Reshaping a minibinder against a CoA-binding protein from Oligoflexus

The binder covered a patch of helices and loops on its target, a CoA-binding protein from Oligoflexus. Proline, alanine, cysteine, leucine and valine made much of this surface nonpolar, while tyrosines and arginines offered both room for packing and polar partners. All structures here were computed, and every stated effect on binding came from a calculated score of the interface rather than a measurement.

Target sequence: MPQANDLMVILGLSDDPRRYSHMAMDLLRKHGYENIIGVHPDLKDVDGVKVVPRLEDVPARPHTLTVYVNPRRLEPMIPGILKLNPQRIILNPGAENDRLIEVAQEKGIEVEEACTLVLLRTRQF

Starting binder, 66 residues: SSRYQRRALYRYLNRKFIRYLRLLLSGDFTPEDAAPMRAILDMMEEFGFTPDLSNLDDEDDDDDDA

Predicted structure:
Amino acid sequence: MPQANDLMVILGLSDDPRRYSHMAMDLLRKHGYENIIGVHPDLKDVDGVKVVPRLEDVPARPHTLTVYVNPRRLEPMIPGILKLNPQRIILNPGAENDRLIEVAQEKGIEVEEACTLVLLRTRQF
Amino acid sequence: SSRYQRRALYRYLNRKFIRYLRLLLSGDFTPEDAAPMRAILDMMEEFGFTPDLSNLDDEDDDDDDA
């Protein structure tokens, strides 16, 4: 079970409150997870949450990397994800990638095909 | 697009709901299942999703063999 200060990284964090990645940020904060970094090529901040342009700009190993980018966009990011070496990857609905699941499992990284919002609301995060 | 992500979320939530409903029908539902099931239904209502029970007897919900 993640601790309050564990690093959570949201790949594809949006500044639009109608997007699921933004809702995930809000719900993580509501659940007491305050150490959050977003990854988005053009954003620098979302509601006080730091955003970096690339995965290699994330300054520490995350506990959880939660993914909200489509599978095609995700494919070229796989080497960077493996180098980042999160303890867990969550592939949210619409972000599934079988290649990432295979290579991450080979490296001992936990991978879940799950909805971060559901995991938080059901207390299974 | 947001429509693609919305459809994927719908399929995920509906699949979860059907799994809980199967537990009820088979007699395997436990008190620990109630809060997660309620959370799924609440999210479906919040996003405007109507449960679709057409796959209730299917065995392939967990594998998602599209």
């Amino acid at each position: 079970m993640p601790q309050a200060n564990d690093l959570m990284v949201i790949l594809g964090l949006s500044d639009d409150p109608r997007r699921y990645s933004h809702m995930a940020m809000d719900l993580l904060r509501k659940h007491g997870y305050e150490n959050i970094i977003g990854v988005h090529p053009d954003l620098k901040d979302v509601d006080g949450v730091k955003v970096v342009p690339r995965l290699e700009d994330v300054p520490a190993r995350p506990h959880t990397l939660t993914v909200y980018v489509n599978p095609r966009r995700l494919e070229p990011m796989i080497p960077g994800i493996l180098k980042l070496n999160p303890q867990r990857i969550i592939l949210n609905p619409g972000a599934e990638n079988d290649r990432l699941i295979e290579v991450a499992q080979e490296k001992g990284i936990e991978v879940e095909e799950a909805c971060t919002l559901v995991l938080l609301r059901t207390r299974q995060f | 697009s947001s429509r693609y992500q919305r459809r994927a979320l719908y399929r995920y939530l509906n699949r979860k709901f059907i799994r809980y409903l199967r537990l009820l029908l088979s007699g395997d539902f436990t008190p620990e299942d109630a809060a997660p099931m309620r959370a799924i239904l609440d999210m479906m209502e919040e996003f405007g999703f109507t449960p679709d029970l057409s796959n209730l007897d299917d065995e392939d919900d967990d594998d998602d063999d599209a």

The binder met the target with two helices. From the first, Tyr4 and Ala8 lay on the target's Pro93–Gly94 loop, while Leu9 and Tyr12 gathered around target Cys115. From the second, Pro36, Ala39, Ile40, Met43 and Glu46 lined the target's helical stretch from Leu117 to Thr122, and Phe47 reached target Tyr20 and Met23.

Each candidate was made from the incumbent, the best design so far, and compared with it. Substituted residues always belong to the binder, and their contact partners to the target.

1. Leu13→Pro changed a first-helix residue that only grazed target Val118. The result was a large predicted loss. No reliable placement of the binder emerged, probably because proline, lacking a backbone amide hydrogen, disrupted the helix that presented Leu9 and Tyr12.

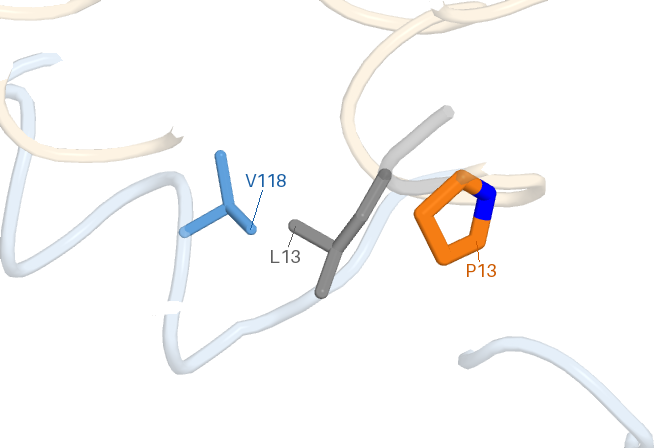
Leu13→Pro near Val118, with the candidate overlaid on the earlier pose, the old side chain gray, the new one orange and the target residue blue. Only one of the repeated predictions is pictured each time, with dashes for its possible hydrogen bonds; only those that persist from model to model count as bonds in the text.

2. Gln5→Glu, Tyr20→Trp and Glu46→Trp came together. Gln5 had brushed target Arg19, Tyr20 and Tyr68, the binder's own Tyr20 had just reached Gln124, and Glu46 had formed a salt bridge with Arg121. The candidate scored far below the incumbent. Glu5 paired with Arg19 and packed against target Tyr20, but neither tryptophan found a lasting partner. Losing the Arg121 bridge was a plausible cause, though not isolated here.

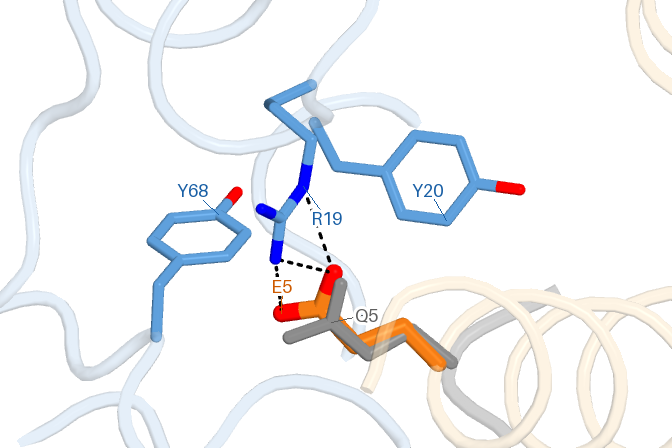
Gln5→Glu with target Arg19, Tyr20 and Tyr68.

3. Gln5→Glu, at the same lightly touching position, was combined with Arg38→Glu and Asp42→Glu, at second-helix positions without stable target contacts. The score was essentially unchanged, and the starting design stayed. Glu5 again engaged target Arg19 and Tyr20, Glu42 bridged to Arg121, and Glu38 remained free. Exposed salt bridges may barely repay the cost of stripping water from their charges.

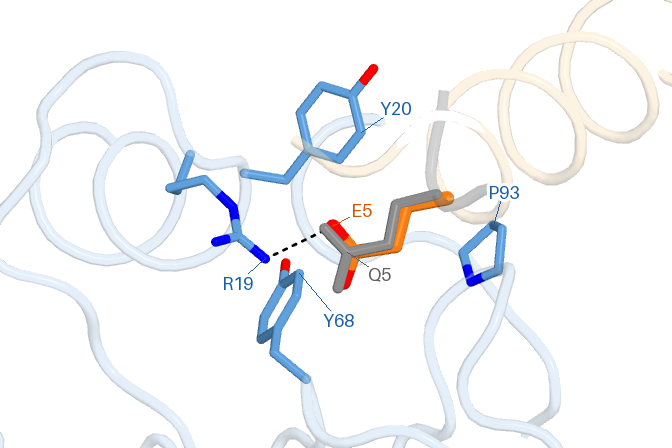
Gln5→Glu with target Arg19, Tyr20, Tyr68 and Pro93.

4. Glu46→Arg reversed the charge of the second-helix residue paired with target Arg121. It was predicted to be harmful. Arg46 sat close to Arg121, so an attraction had presumably become a repulsion.

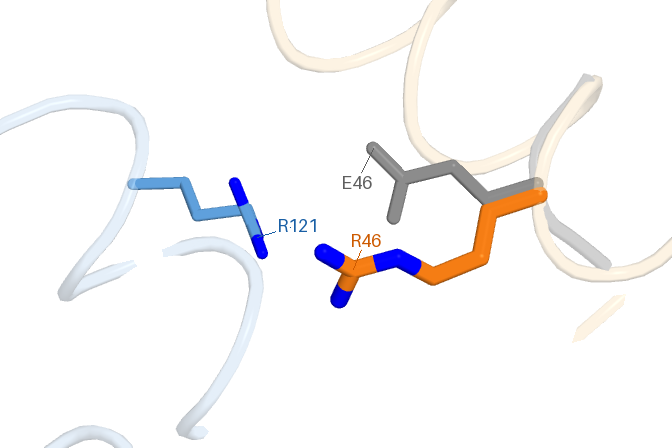
Glu46→Arg beside target Arg121.

5. Ala8→Glu, Tyr12→Phe and Met43→Ile altered both helices. Ala8 had rested on target Pro93; Tyr12 on Pro93, Ala114, Cys115 and Val118; and Met43 on Leu117, Val118 and Arg121. This candidate was far inferior by the score. Glu8 covered Pro93 and Gly94 but approached the like-charged Glu96, Phe12 lost Val118, and Ile43 lost Leu117. Binder Phe47 picked up Leu117, while Ala39 left Arg121. Repulsion and thinner packing could both have contributed.

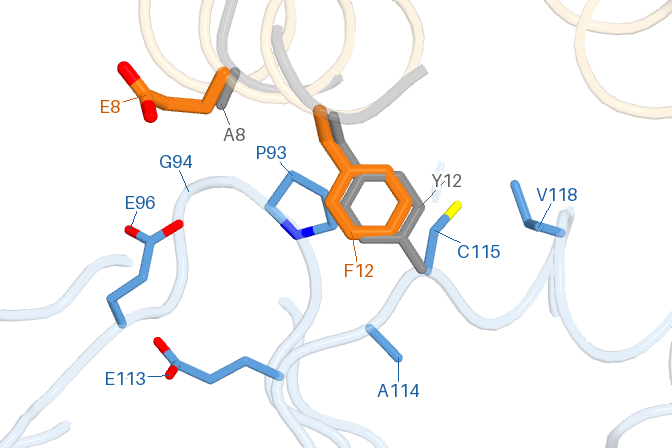
Tyr12→Phe and Ala8→Glu with target residues including Pro93, Glu96, Cys115 and Val118.

6. Ala8→Val, Met43→Leu and Glu46→Trp replaced the alanine on target Pro93, the methionine spanning Leu117, Val118 and Arg121, and the acid bridging to Arg121. Together they were expected to hurt badly. The binder could not be placed with confidence, so contacts offered no explanation, although tryptophan could not have kept the salt bridge.

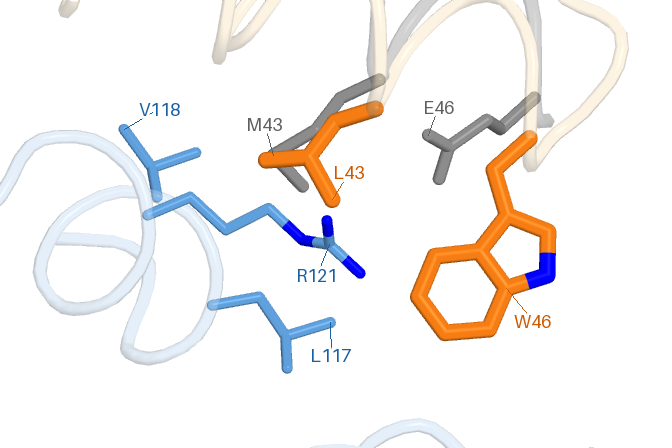
Met43→Leu and Glu46→Trp with target Leu117, Val118 and Arg121.

7. Ala66→Gln lengthened the binder's terminal loop residue, which had no persistent partner. It was predicted to be harmless but brought no gain and was not kept. Gln66 skimmed target Glu112, Glu113 and Ala114, probably too loosely to matter.

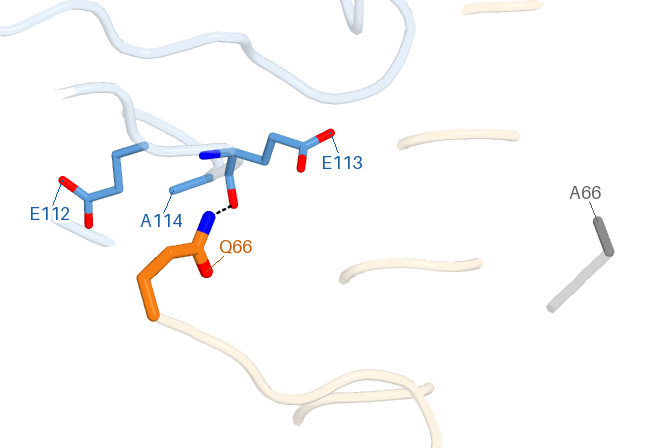
Ala66→Gln near target Glu112, Glu113 and Ala114, with the old binder overlaid on the new pose.

8. Tyr4→Trp, Ala8→Met and Glu46→Met changed the residues that lay on target Gly94, lay on Pro93 and paired with Arg121, respectively. A predicted loss followed. Trp4 kept Gly94 and Met8 covered both Pro93 and Gly94, but Met46 hardly reached Arg121. The added nonpolar bulk apparently did not offset the missing salt bridge, and may have carried its own cost.

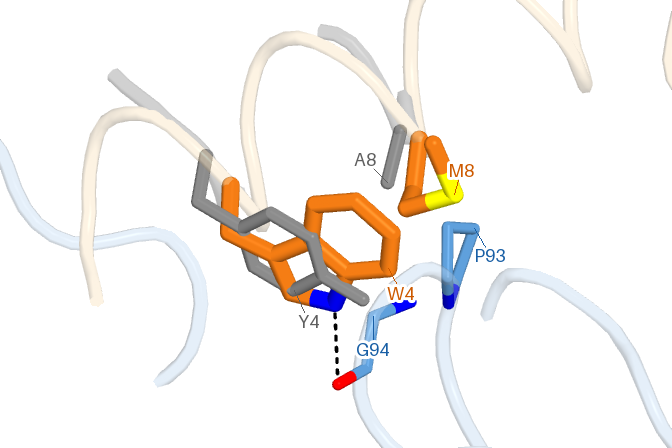
Ala8→Met and Tyr4→Trp with target Pro93 and Gly94.

9. Tyr10→Ser removed a first-helix ring that had no regular contact with the target. The candidate scored level with the incumbent, which stayed. Ser10 found no partner either, suggesting that this position lay outside the binding face.

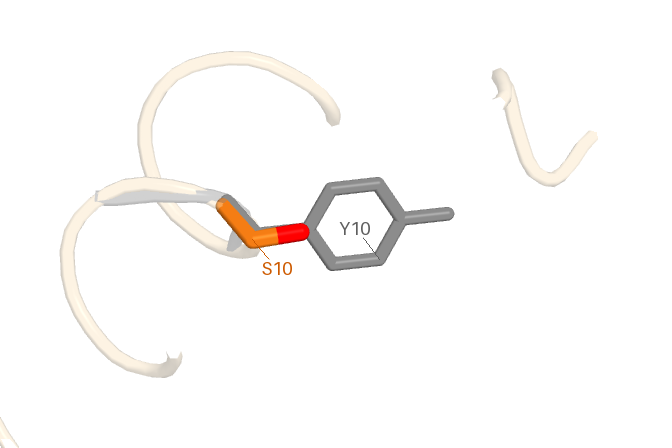
Tyr10→Ser, with no target residue near enough to draw.

10. Phe49→Met exchanged one nonpolar side chain for another at a loop position with no settled partner. Predicted binding hardly moved, and the substitution was set aside. Met49 brushed target Tyr20, likely burying too little surface to count.

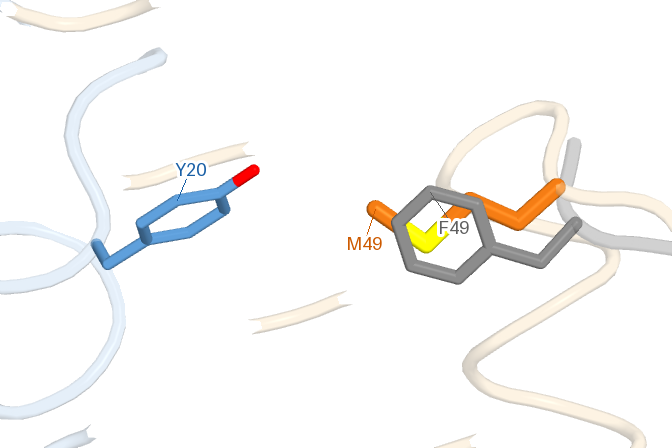
Phe49→Met near target Tyr20.

11. Gln5→Lys, Arg6→Ile and Ala8→Gly clustered early in the first helix. Gln5 had lightly touched target Arg19, Tyr20 and Tyr68, Arg6 had grazed that same Tyr20, and Ala8 had sat on Pro93. The combination was predicted to be very harmful, and its bound arrangement was uncertain. Glycine may have loosened the helix, and lysine may have been repelled by Arg19.

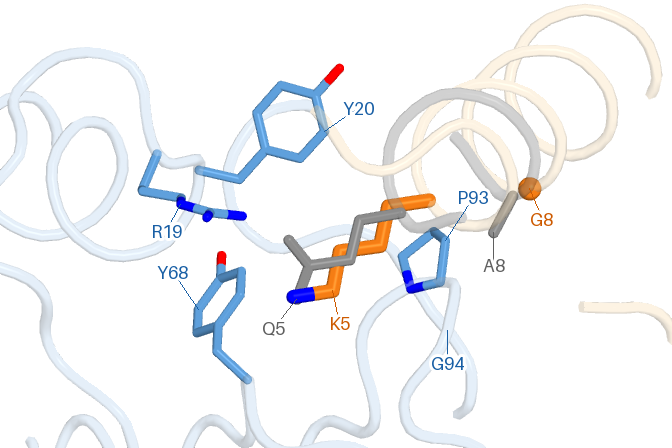
Gln5→Lys and Ala8→Gly with target Arg19, Tyr20, Tyr68, Pro93 and Gly94.

12. Leu9→Tyr, Ala39→Tyr and Glu46→Tyr introduced three aromatic rings. Leu9 had nestled against target Tyr20 and Cys115, while Ala39 had leaned on Arg121 and Glu46 had paired with its charge. The candidate scored far below the incumbent. No dependable complex was modelled, leaving crowding by the rings and removal of the acid as possible causes.

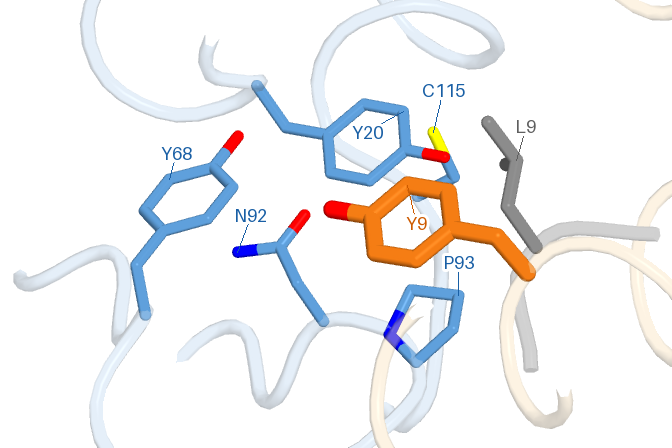
Leu9→Tyr with target Tyr20, Tyr68, Asn92, Pro93 and Cys115.

13. Ala39→Ile, Ile40→Val and Asp58→Asn were made together. In the second helix, Ala39 had rested on target Arg121 and Ile40 on Val118, while loop residue Asp58 had no stable partner. The result was a predicted gain, and all three passed into the new incumbent. Ile39 covered both Arg121 and Thr122, whereas Val40 and Asn58 made no lasting contact. Binder Tyr12 gained a hydrogen bond to the Cys115 backbone, and Pro36 eased away from Thr122. The wider reach at position 39 and the new bond may have helped, but no single substitution could be credited.

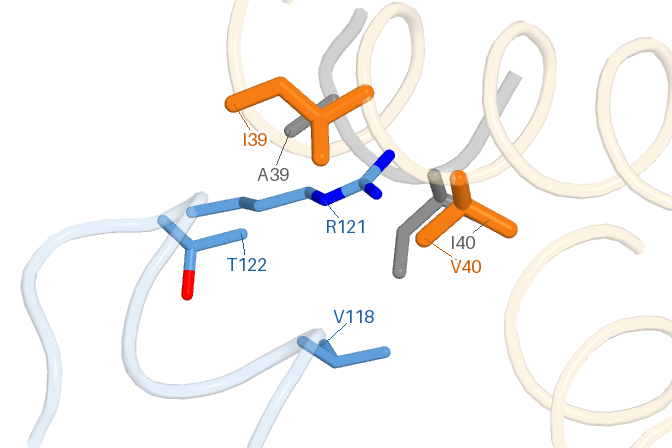
Ala39→Ile and Ile40→Val with target Val118, Arg121 and Thr122.

14. Ser2→Ala removed a hydroxyl at the start of the first helix, where serine had just reached target Arg19. The candidate was equivalent by the score and was not adopted. Ala2 touched Arg19 just as faintly, and a new hydrogen bond from binder Gln5 to Arg19 was perhaps too exposed to add much.

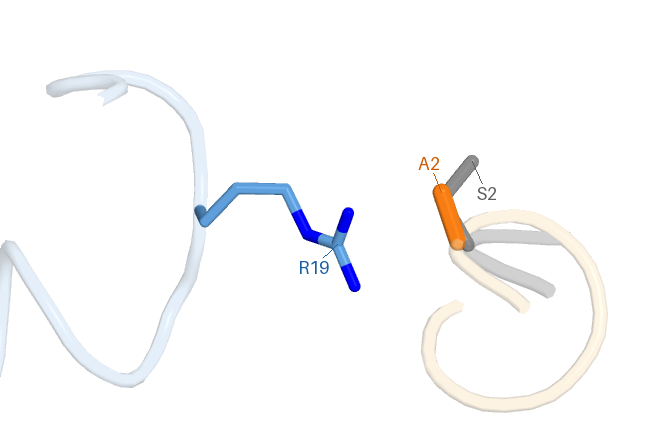
Ser2→Ala beside target Arg19.

15. Ile39→Val trimmed the newly installed side chain lying across target Arg121 and Thr122. The trim was predicted to be harmless, though without benefit, so isoleucine stayed. Val39 kept both partners, which suggested that a smaller branched side chain sufficed here.

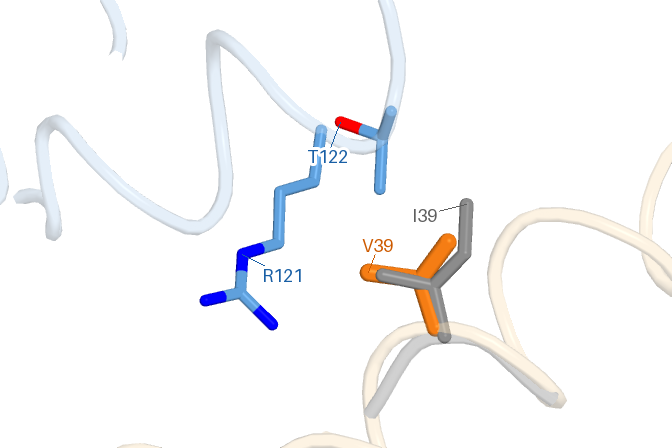
Ile39→Val with target Arg121 and Thr122.

16. Lys16→Leu, Met43→Thr and Phe47→Leu replaced three packing residues. First-helix Lys16 had lain on target Val118; Met43 on Leu117, Val118 and Arg121; and Phe47 on Tyr20 and Met23. The predicted loss was large. Leu16 scarcely met Val118, and Thr43 traded its packing for a hydrogen bond to Arg121. Leu47 kept both partners, but binder Gln5 came off target Tyr20. Uncovering the nonpolar Leu117–Val118 surface seemed the likeliest cost, though the substitutions were not separated.

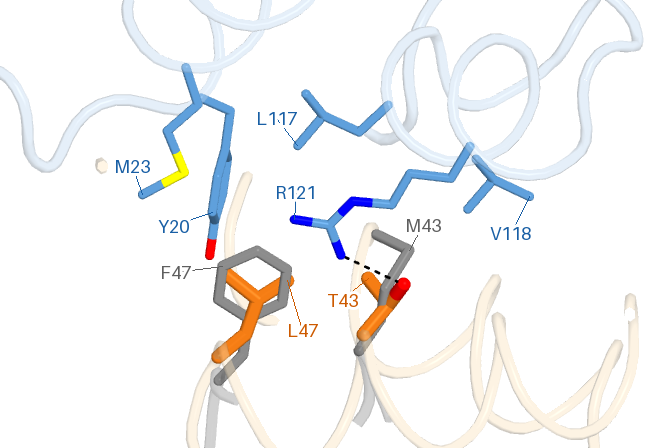
Met43→Thr and Phe47→Leu with target Tyr20, Met23, Leu117, Val118 and Arg121.

17. Pro36→His changed a second-helix residue that by now only skimmed target Thr122. The candidate scored above the incumbent and replaced it. His36 formed a hydrogen bond to the Thr122 backbone and packed against Thr122 and Gln124. The predicted gain belonged to this substitution alone, probably because histidine's ring offered both a flat packing face and a hydrogen-bonding nitrogen to this polar edge.

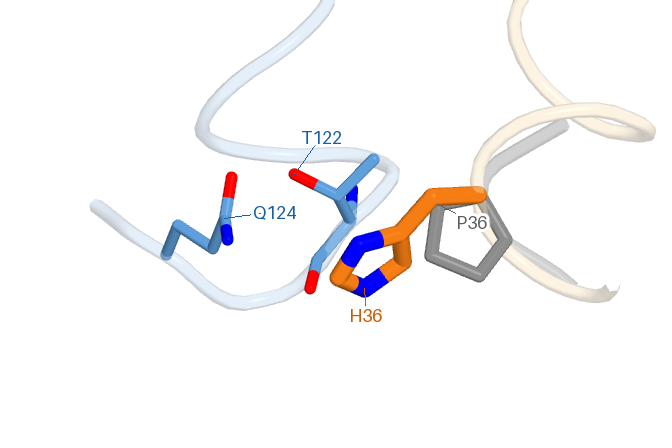
Pro36→His with target Thr122 and Gln124.

18. Gln5→Glu was tried alone. In this incumbent, Gln5 lay against target Tyr20 and hydrogen-bonded to the backbone of Tyr68. The substitution was expected neither to help nor to hurt, and glutamine remained. Glu5 kept the packing and exchanged the hydrogen bond for a salt bridge with Arg19, apparently an even trade.

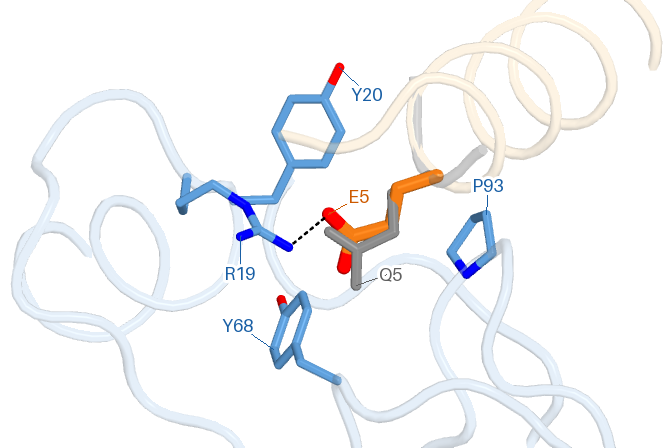
Gln5→Glu among target Arg19, Tyr20, Tyr68 and Pro93.

19. Leu9→Gly removed the first-helix side chain resting on target Tyr20. By the score, the candidate was far inferior. Gly9 made only glancing contact with target Tyr20 and Pro93, and binder Gln5 also lost its packing on that tyrosine. An unfilled nonpolar space and a more flexible helix were both likely contributors.

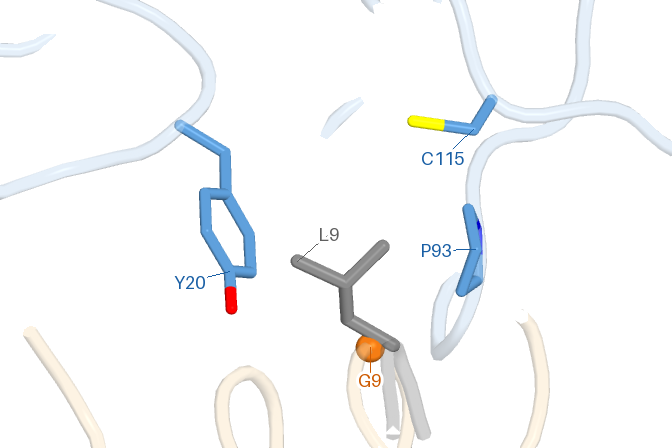
Leu9→Gly with target Tyr20, Pro93 and Cys115.

The best design overall was candidate 17, carrying Pro36→His, Ala39→Ile, Ile40→Val and Asp58→Asn. It was superior to the starting binder by the score, and its interface was modelled with confidence, although binder Asp65 lay near the like-charged target Glu113.

Final binder: SSRYQRRALYRYLNRKFIRYLRLLLSGDFTPEDAAHMRIVLDMMEEFGFTPDLSNLDNEDDDDDDA

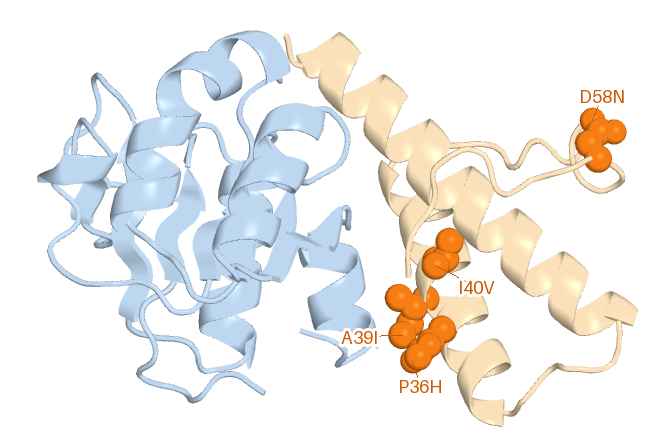
The whole final complex, with the target pale blue, the binder pale orange and the side chains that differ from the start as orange spheres.

Against this target, the predictions favored two intact helices covering the nonpolar patch. On the first, position 9 called for a hydrophobic side chain such as leucine against target Tyr20. The best design also kept a small Ala8 on target Pro93, and Tyr12 spanning Pro93, Ala114, Cys115 and Val118 with a backbone hydrogen bond. On the second, it kept the long Met43 over target Leu117 and Val118, and nonpolar Phe47 against Tyr20 and Met23. Binder positions 8, 12, 43 and 47 were changed only in combinations, so their individual needs remained less certain.

Around target Arg121 and Thr122, the predictions favored an acid at binder position 46, a branched nonpolar residue at 39, and histidine at 36 to reach the target's backbone. They disfavored proline or glycine within the first helix's binding stretch, and every candidate that gave up Glu46 or Met43 scored below its incumbent. Extra salt bridges and faint loop contacts added no predicted affinity; the gains came with closer coverage around target Thr122 while the central contacts stayed largely in place.